Side-chain recognition between a minibinder and a bacterial 2Fe-2S protein

The target was a 2Fe-2S iron-sulfur cluster binding domain-containing protein from a Saprospiraceae bacterium.

Target sequence: MIQINIHSDSDVKSLEIPNDIGINLMELLKAEAYETIEGTCGGMALCATCHVKVTDSIPSLSEPSNDELDMLETLPFIYYESRLACQIKLNEDIQQLNIEIIKN

Starting binder sequence: PPPANVPPDSIEGRRMRRRRYGAAQDRIRAMVENGESSASPAEVAAELRRIFPDDPEALRDFVRRLAALLSSAFLEEVRRLL

The two are predicted to dock like this:
Amino acid sequence: MIQINIHSDSDVKSLEIPNDIGINLMELLKAEAYETIEGTCGGMALCATCHVKVTDSIPSLSEPSNDELDMLETLPFIYYESRLACQIKLNEDIQQLNIEIIKN
Amino acid sequence: PPPANVPPDSIEGRRMRRRRYGAAQDRIRAMVENGESSASPAEVAAELRRIFPDDPEALRDFVRRLAALLSSAFLEEVRRLL
């Protein structure tokens, strides 16, 4: 089981998910239908909110590839912990993941 | 300032930029989204000079990104004061 804590606005959602279903973090976030997607409760595709901060993880995640960095650097906001959620596979290597969804 | 021999396009240089920019973004956001008392353009300009003291290229690039956080009028005044 993977423990995932998702911060969005003032809300925190804690999930435990199986580590063998082969989805990435973006797919999980879409399935959870976050309020941030629903700026007016009818939000757009999760791809637009694929940018997250990984504030903690056990174990530490792999460094982003150059392709991921190229995409991240087109975004207006960028942080040391910035990742694209679609690049984070939810597999047996991950025990715990704390993320913050970055809006805009 | 970053070590002079780290290329800005390298993995290390890109990591250093993300660290500096992220900290700067949080600082500027805190100054302008202070609820009861928001920083003036002059206060923001002064803080940007402290964050990027001898790196005009990084300062220019970072200020361009602040358009996502600040209104055009506010940012234009900040640029004038830099």

All structures and outcomes described here were computed, and none was confirmed by experiment.

1. The first design introduced R64->P in helix 3 of the starting binder, at an arginine with no steady target contact. The calculation disfavored it, and no reliable binding arrangement emerged. Proline lacks a backbone amide hydrogen and may have distorted the helix beside binder R65, which did touch the target.

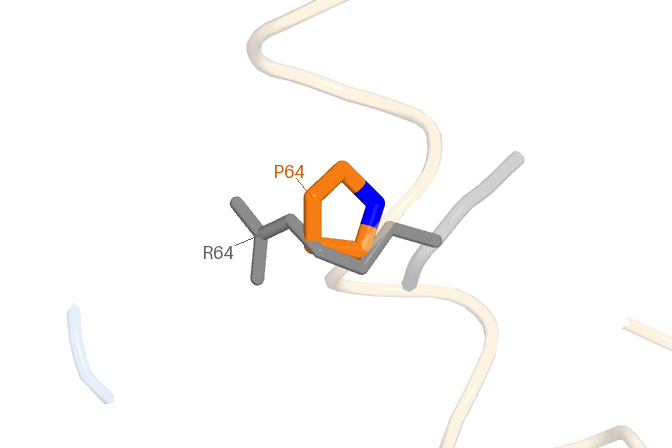
Binder substitution R64->P, with no target residue near enough to draw; close-ups show old side chains in gray, new ones in orange and target residues in blue. In every panel, a dashed line is a polar contact in that particular model; the text follows the consensus of the predictions, so the two can differ.

2. Four binder substitutions came together: R18->M, Q25->N, R65->L and L69->A. R18 had packed against target I78, and Q25 and binder L69 against target F77. Q25 and R65 had also hydrogen-bonded to the target backbone. The design was predicted to bind worse and could not be placed with confidence. Lost backbone bonds may have contributed, although no substitution was isolated.

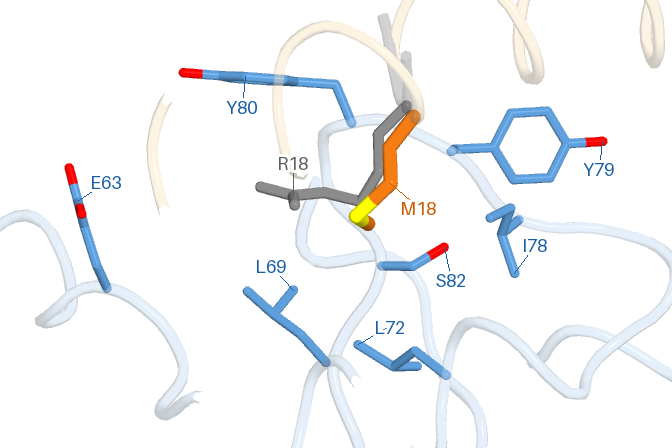
Binder R18->M near target I78, Y79 and Y80.

3. This design combined R14->L, R15->F, R29->L and R65->K. Binder R14 had formed salt bridges with target D70 and E73, and R15 with target E63. R29 had hydrogen-bonded to target Y79, and R65 to the backbone of target E73 and L75. The combination was disfavored, and its placement was uncertain. Removing cations opposite an acidic surface was a plausible cause.

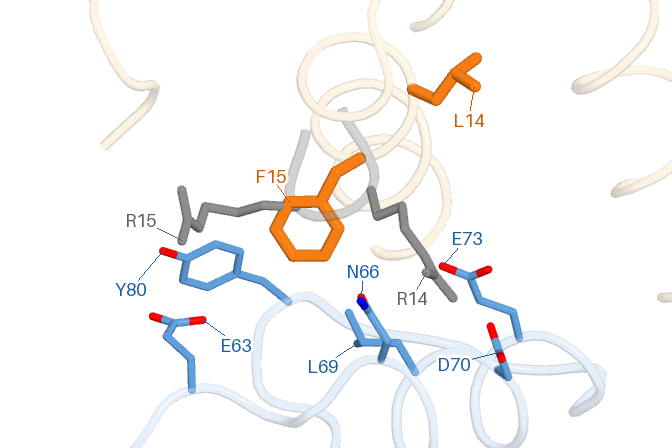
Binder R14->L and R15->F, overlaid on the earlier pose, with target E63, D70, E73 and Y80.

4. The substitutions R15->L, R18->E, Q25->E and R65->K replaced binder residues that had touched target E63, F77, I78, Y80 and nearby backbone. Predicted binding was worse, with no dependable model of the complex. The shift toward negative charge probably suited the acidic site poorly.

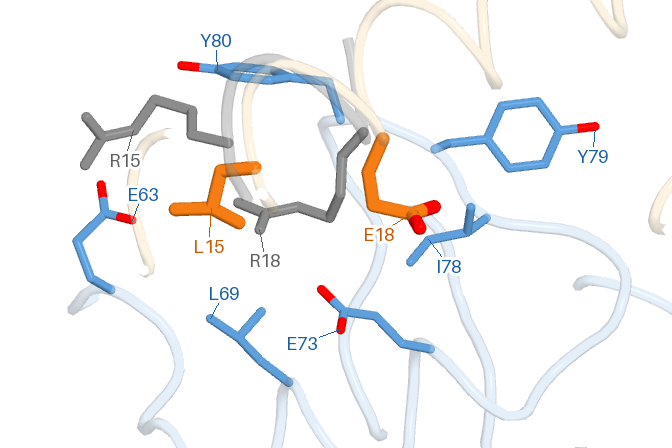
Binder R15->L and R18->E, overlaid on the earlier pose, with target E63, I78 and Y80.

5. P1->N was paired with R19->G. The binder's terminal proline had made no lasting contact, whereas R19 had packed against target Y80 and hydrogen-bonded to it. The calculation disfavored the pair and left the binding geometry unresolved, so the effects of the two could not be separated.

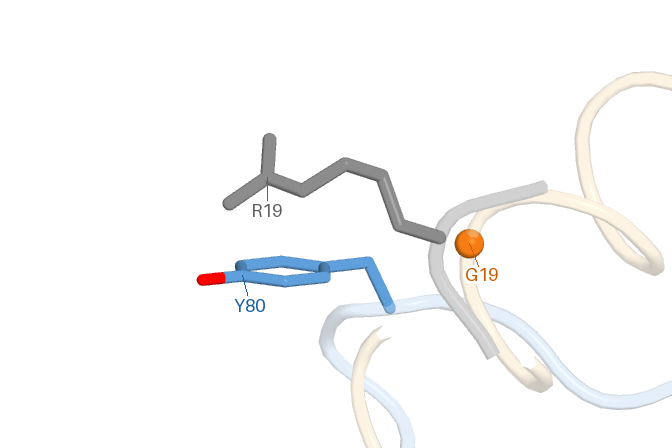
Binder R19->G beside target Y80.

6. The binder next received R14->L, R17->S, R19->H and L69->F. R14 and R17 had both formed salt bridges with target E73, while R19 had touched target Y80 and binder L69 target F77. This design was predicted to bind worse, leaving the starting sequence as the parent. It found no well-defined position, perhaps because the charge pairing with the target's helix was gone.

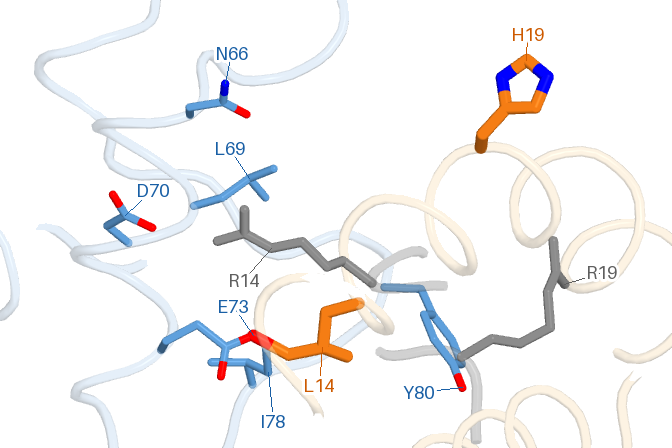
Binder R14->L and R19->H with target N66, D70, E73 and Y80.

7. R18->A shortened a helix 1 residue that had rested on target I78, and S37->E altered a binder loop without steady contacts. The design was favored by the calculation and became the parent. A18 packed against target I78 and Y79, and binder I11 gained contacts with target S65 and L69. The gain came although binder R15 lost its salt bridge, R19 lost its hydrogen bond, and E12 approached the like-charged target E63. A small side chain probably let the helix settle closer, but a contribution from E37, which stayed off the interface, could not be excluded.

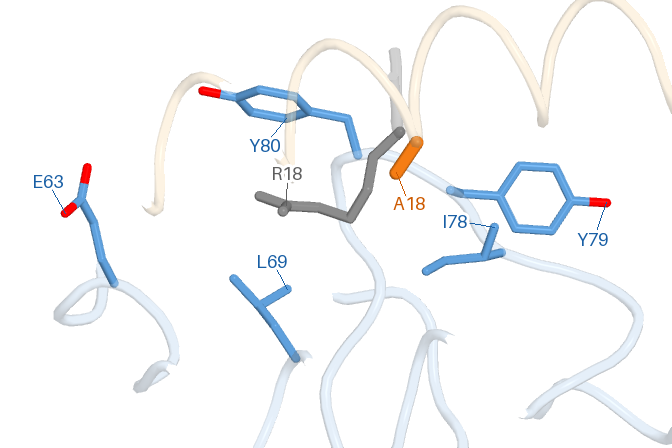
Binder R18->A facing target I78, Y79 and Y80.

8. R19->G was then made alone, at a binder arginine that still lay against target Y80. Predicted binding improved, and the glycine was carried forward. G19 only grazed target Y79 and Y80, while binder I11 added a contact with target N66. Less bulk may have eased the fit beside the tyrosines. The same substitution had been part of the disfavored design 5, so its value apparently depended on context, either the intervening changes or the absence of P1->N.

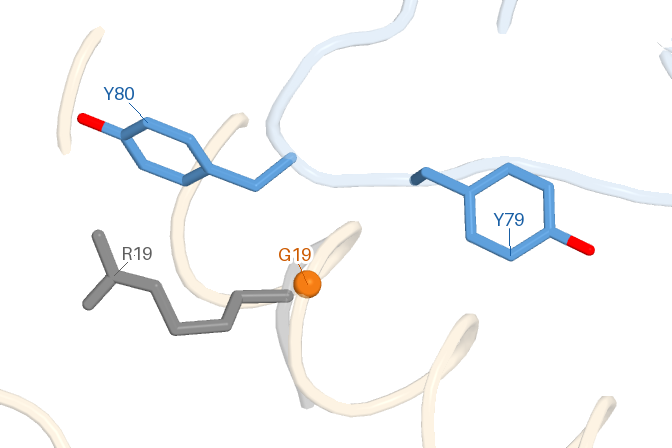
Binder R19->G next to target Y79 and Y80.

9. E12->A removed a binder glutamate that had packed against target Y80 and hydrogen-bonded to it. The substitution was disfavored. Alanine kept no steady contact, and a new hydrogen bond between binder Q25 and target Y79 did not compensate. The interaction with Y80 seemed to outweigh any repulsion from target E63.

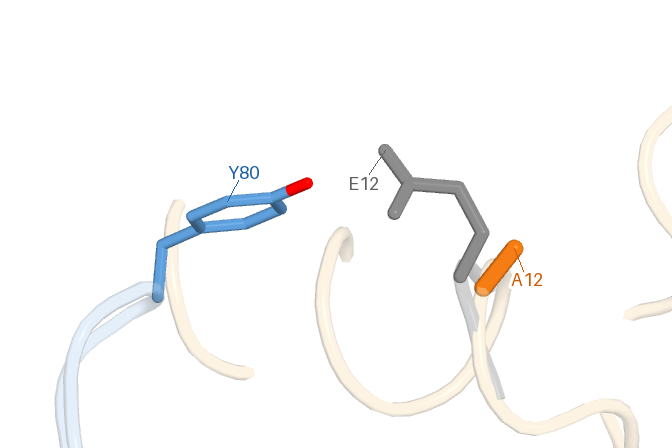
Binder E12->A beside target Y80.

10. This design joined E12->A with R15->A, Q25->R and D26->Q. Binder E12 and R15 had both engaged target Y80, with R15 also touching target P64. Q25 had lain on target F77, and D26 had hydrogen-bonded to target Y79. The design was predicted to bind far worse, and no trustworthy complex was obtained. The loss exceeded that from E12->A alone, plausibly because several contacts along the aromatic loop were disturbed at once.

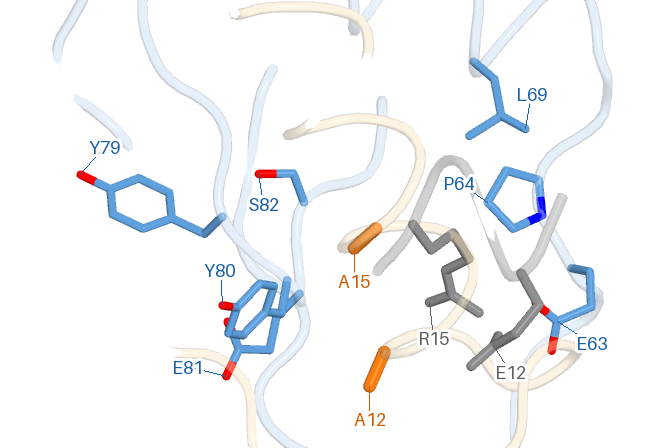
Binder R15->A and E12->A with target E63, P64 and Y80.

11. Q25->M changed a binder glutamine that had packed against target F77. The calculation favored methionine, and this design became the parent. M25 retained the contact and binder R65 gained packing against target P76, although binder I11 lost touch with target S65. A flexible, nonpolar thioether was probably a better partner for the phenyl ring than a polar amide, which is costly to strip of water.

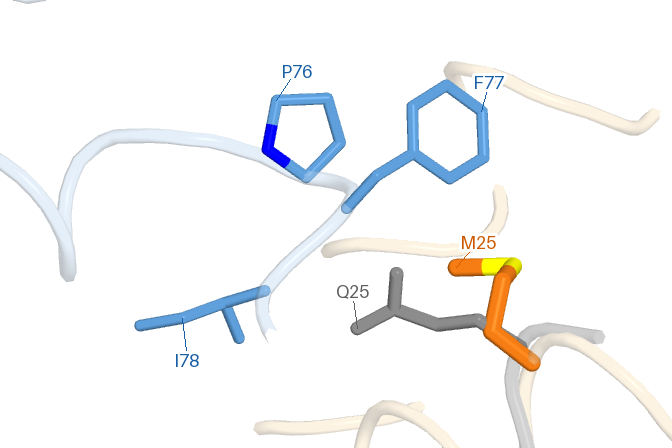
Binder Q25->M with target P76, F77 and I78.

12. P2->L replaced a proline near the binder's amino terminus that had no persistent target contact. Predicted binding was essentially unchanged, and the parent was kept. The leucine likewise stayed out of the interface.

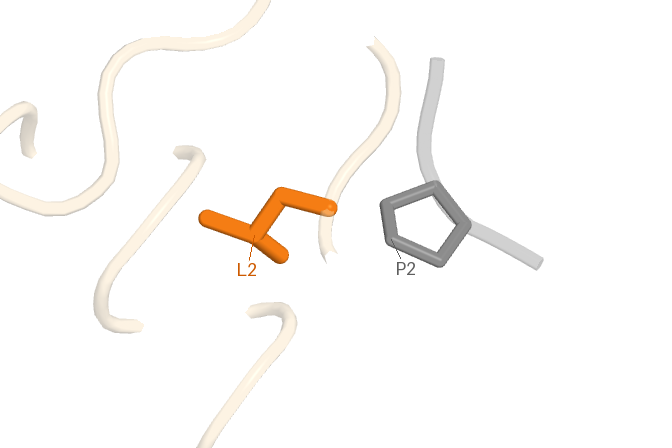
Binder P2->L, with the old binder overlaid on the new pose and no target residue near enough to draw.

13. D61->E and R65->E were made in binder helix 3. D61 had lacked a steady contact, whereas R65 had hydrogen-bonded to the backbone of target E73 and L75 and packed against target P76. The pair was disfavored by the calculation. E61 found no partner, and E65 kept only the proline contact. Binder A68 lost its packing with target P76 and F77, although helix 1 gained contacts. The likely difficulty was that a carboxylate cannot donate hydrogen bonds to backbone carbonyls.

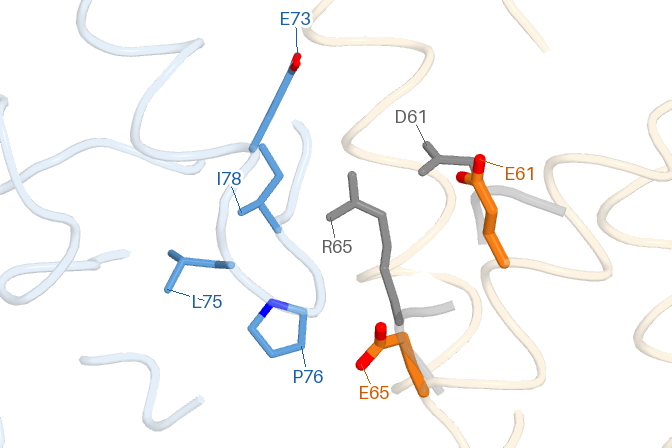
Binder R65->E and D61->E with target E73, L75 and P76.

14. L69->V shortened a binder leucine that no longer touched the target consistently. The calculation showed no clear preference, and the parent was retained. Valine packed against target F77, but this added contact brought no evident benefit.

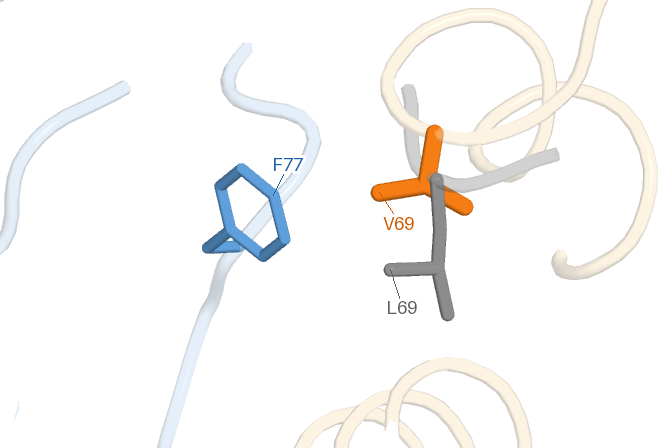
Binder L69->V beside target F77.

15. R65->M replaced the binder arginine that had bonded to the backbone of target E73 and L75 and lain against target P76. The design was predicted to bind much worse. Methionine made neither bond and scarcely reached the proline. Despite some new packing elsewhere, a backbone hydrogen bond between binder G22 and target I78 disappeared, as did the contact of binder A68 with target F77. The arginine thus appeared to help seat both helices against the target loop.

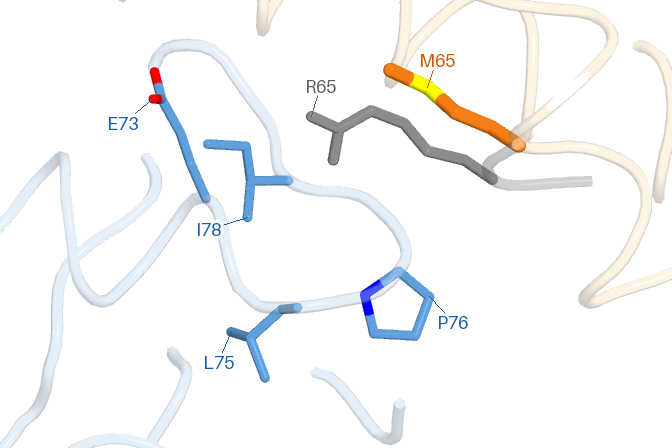
Binder R65->M with target E73, L75, P76 and I78.

16. R15->K exchanged one cation for another at a binder position that had packed against target P64 and Y80 and hydrogen-bonded to the Y80 backbone. Lysine was disfavored. It preserved the packing and formed a salt bridge with target E63, but lost the backbone bond. The hydrogen-bonding geometry of the guanidinium group probably mattered more than charge pairing.

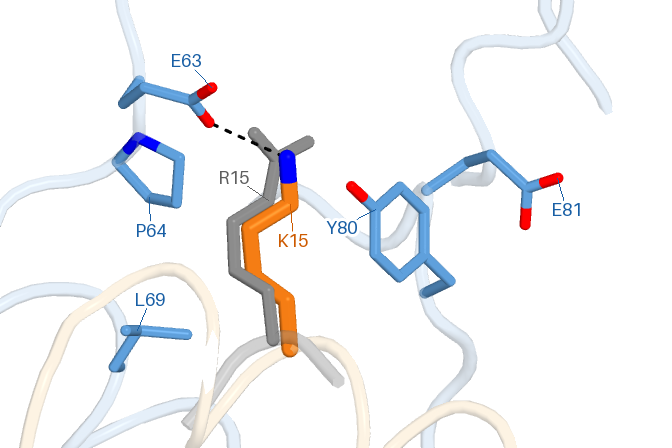
Binder R15->K with target E63, P64 and Y80.

17. This design carried E12->Y, R14->H, Y21->F and R29->L. Binder E12 had engaged target Y80, and R14 target N66, L69, D70 and E73. Y21 had rested on target I78, while R29 had only brushed target F77 and Y79. The calculation strongly disfavored the set and gave no credible binding arrangement. Loss of the R14 salt bridges was one plausible cause, but that position was never changed alone.

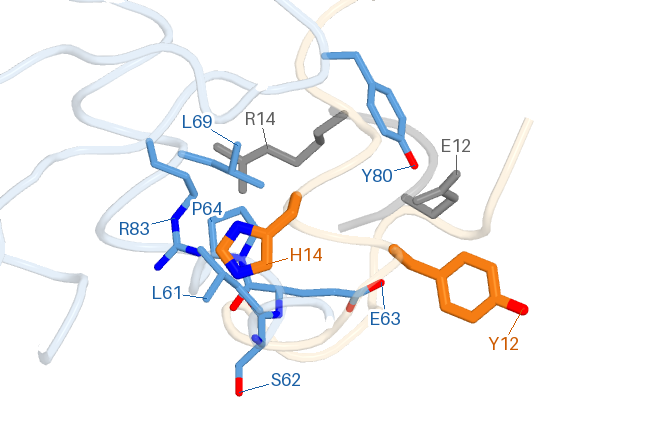
Binder R14->H and E12->Y, overlaid on the earlier pose, with target E63, L69 and Y80.

18. R65->E was made by itself, at the binder arginine that had held the backbone of target E73 and L75. Predicted binding was worse than the parent's. The contacts changed as in design 13, showing that D61->E was not needed for that loss. Glutamate and methionine both forfeited the backbone bonds, the likely shared cause, but charge could not explain why methionine fared worse.

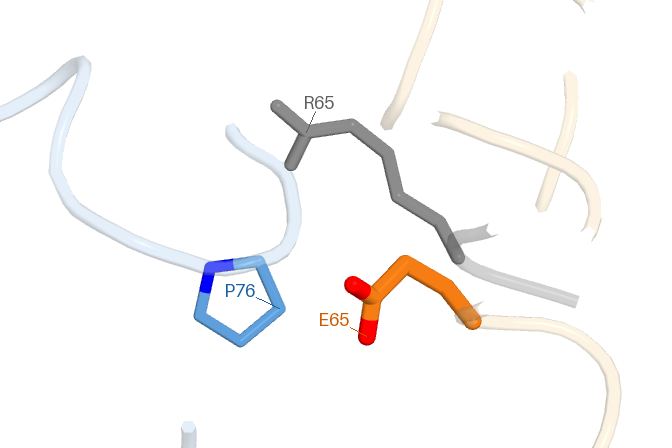
Binder R65->E beside target P76, with the old binder overlaid on the new pose.

19. R20->Q, R29->K, L69->V and F74->Y were combined. Binder R29 had lightly touched target F77 and Y79, and the other three had made no steady contact. The design was predicted to bind better and replaced the parent. V69 packed against target F77, K29 just reached that ring, and binder I11 regained target S65. Q20 and Y74 stayed off the interface. Since L69->V alone had been neutral, the contacts did not fully explain the gain.

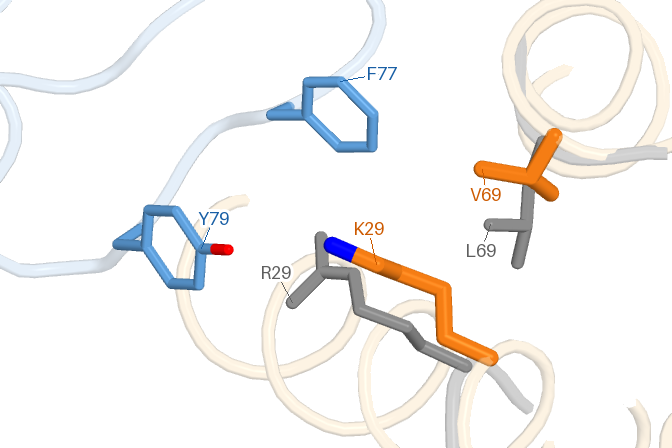
Binder R29->K and L69->V with target F77 and Y79.

Design 19 was the best overall and was predicted to bind far better than the start, with a confidently modelled interface. It carried R18->A, R19->G, R20->Q, Q25->M, R29->K, S37->E, L69->V and F74->Y.

Final binder sequence: PPPANVPPDSIEGRRMRAGQYGAAMDRIKAMVENGEESASPAEVAAELRRIFPDDPEALRDFVRRLAAVLSSAYLEEVRRLL

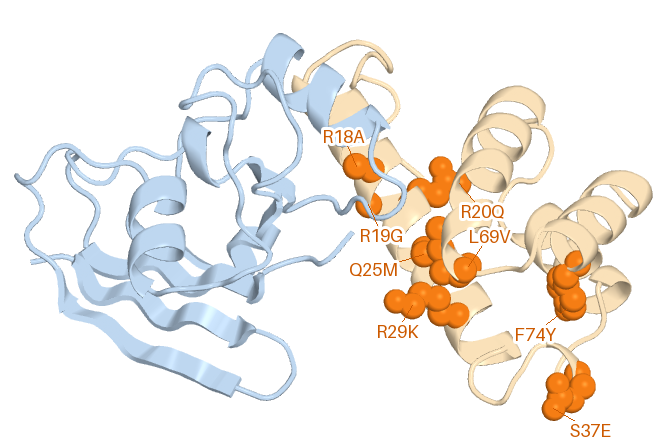
The final complex, with the target in pale blue, the binder in pale orange and side chains that differ from the start as orange spheres.

The predictions favored a binder that covered the target loop from P76 to Y80 while hydrogen-bonding to exposed backbone. On helix 1, this meant small residues at positions 18 and 19, methionine at 25 against target F77, and glutamate at 12 for target Y80. Arginine was preferred at binder positions 15 and 65, where it bonded to the target backbone. Other contacts were present without being tested singly: binder R14 paired with target D70 and E73, I11 packed around target N66 and L69, Y21 and G22 met target I78, D26 bonded to target Y79, and A68 covered target P76 and F77.

The calculation disfavored trading the arginines' backbone bonds for a salt bridge or a nonpolar side chain, placing proline within helix 3, and replacing several polar contact residues together. Close nonpolar packing was favored when those hydrogen bonds remained intact.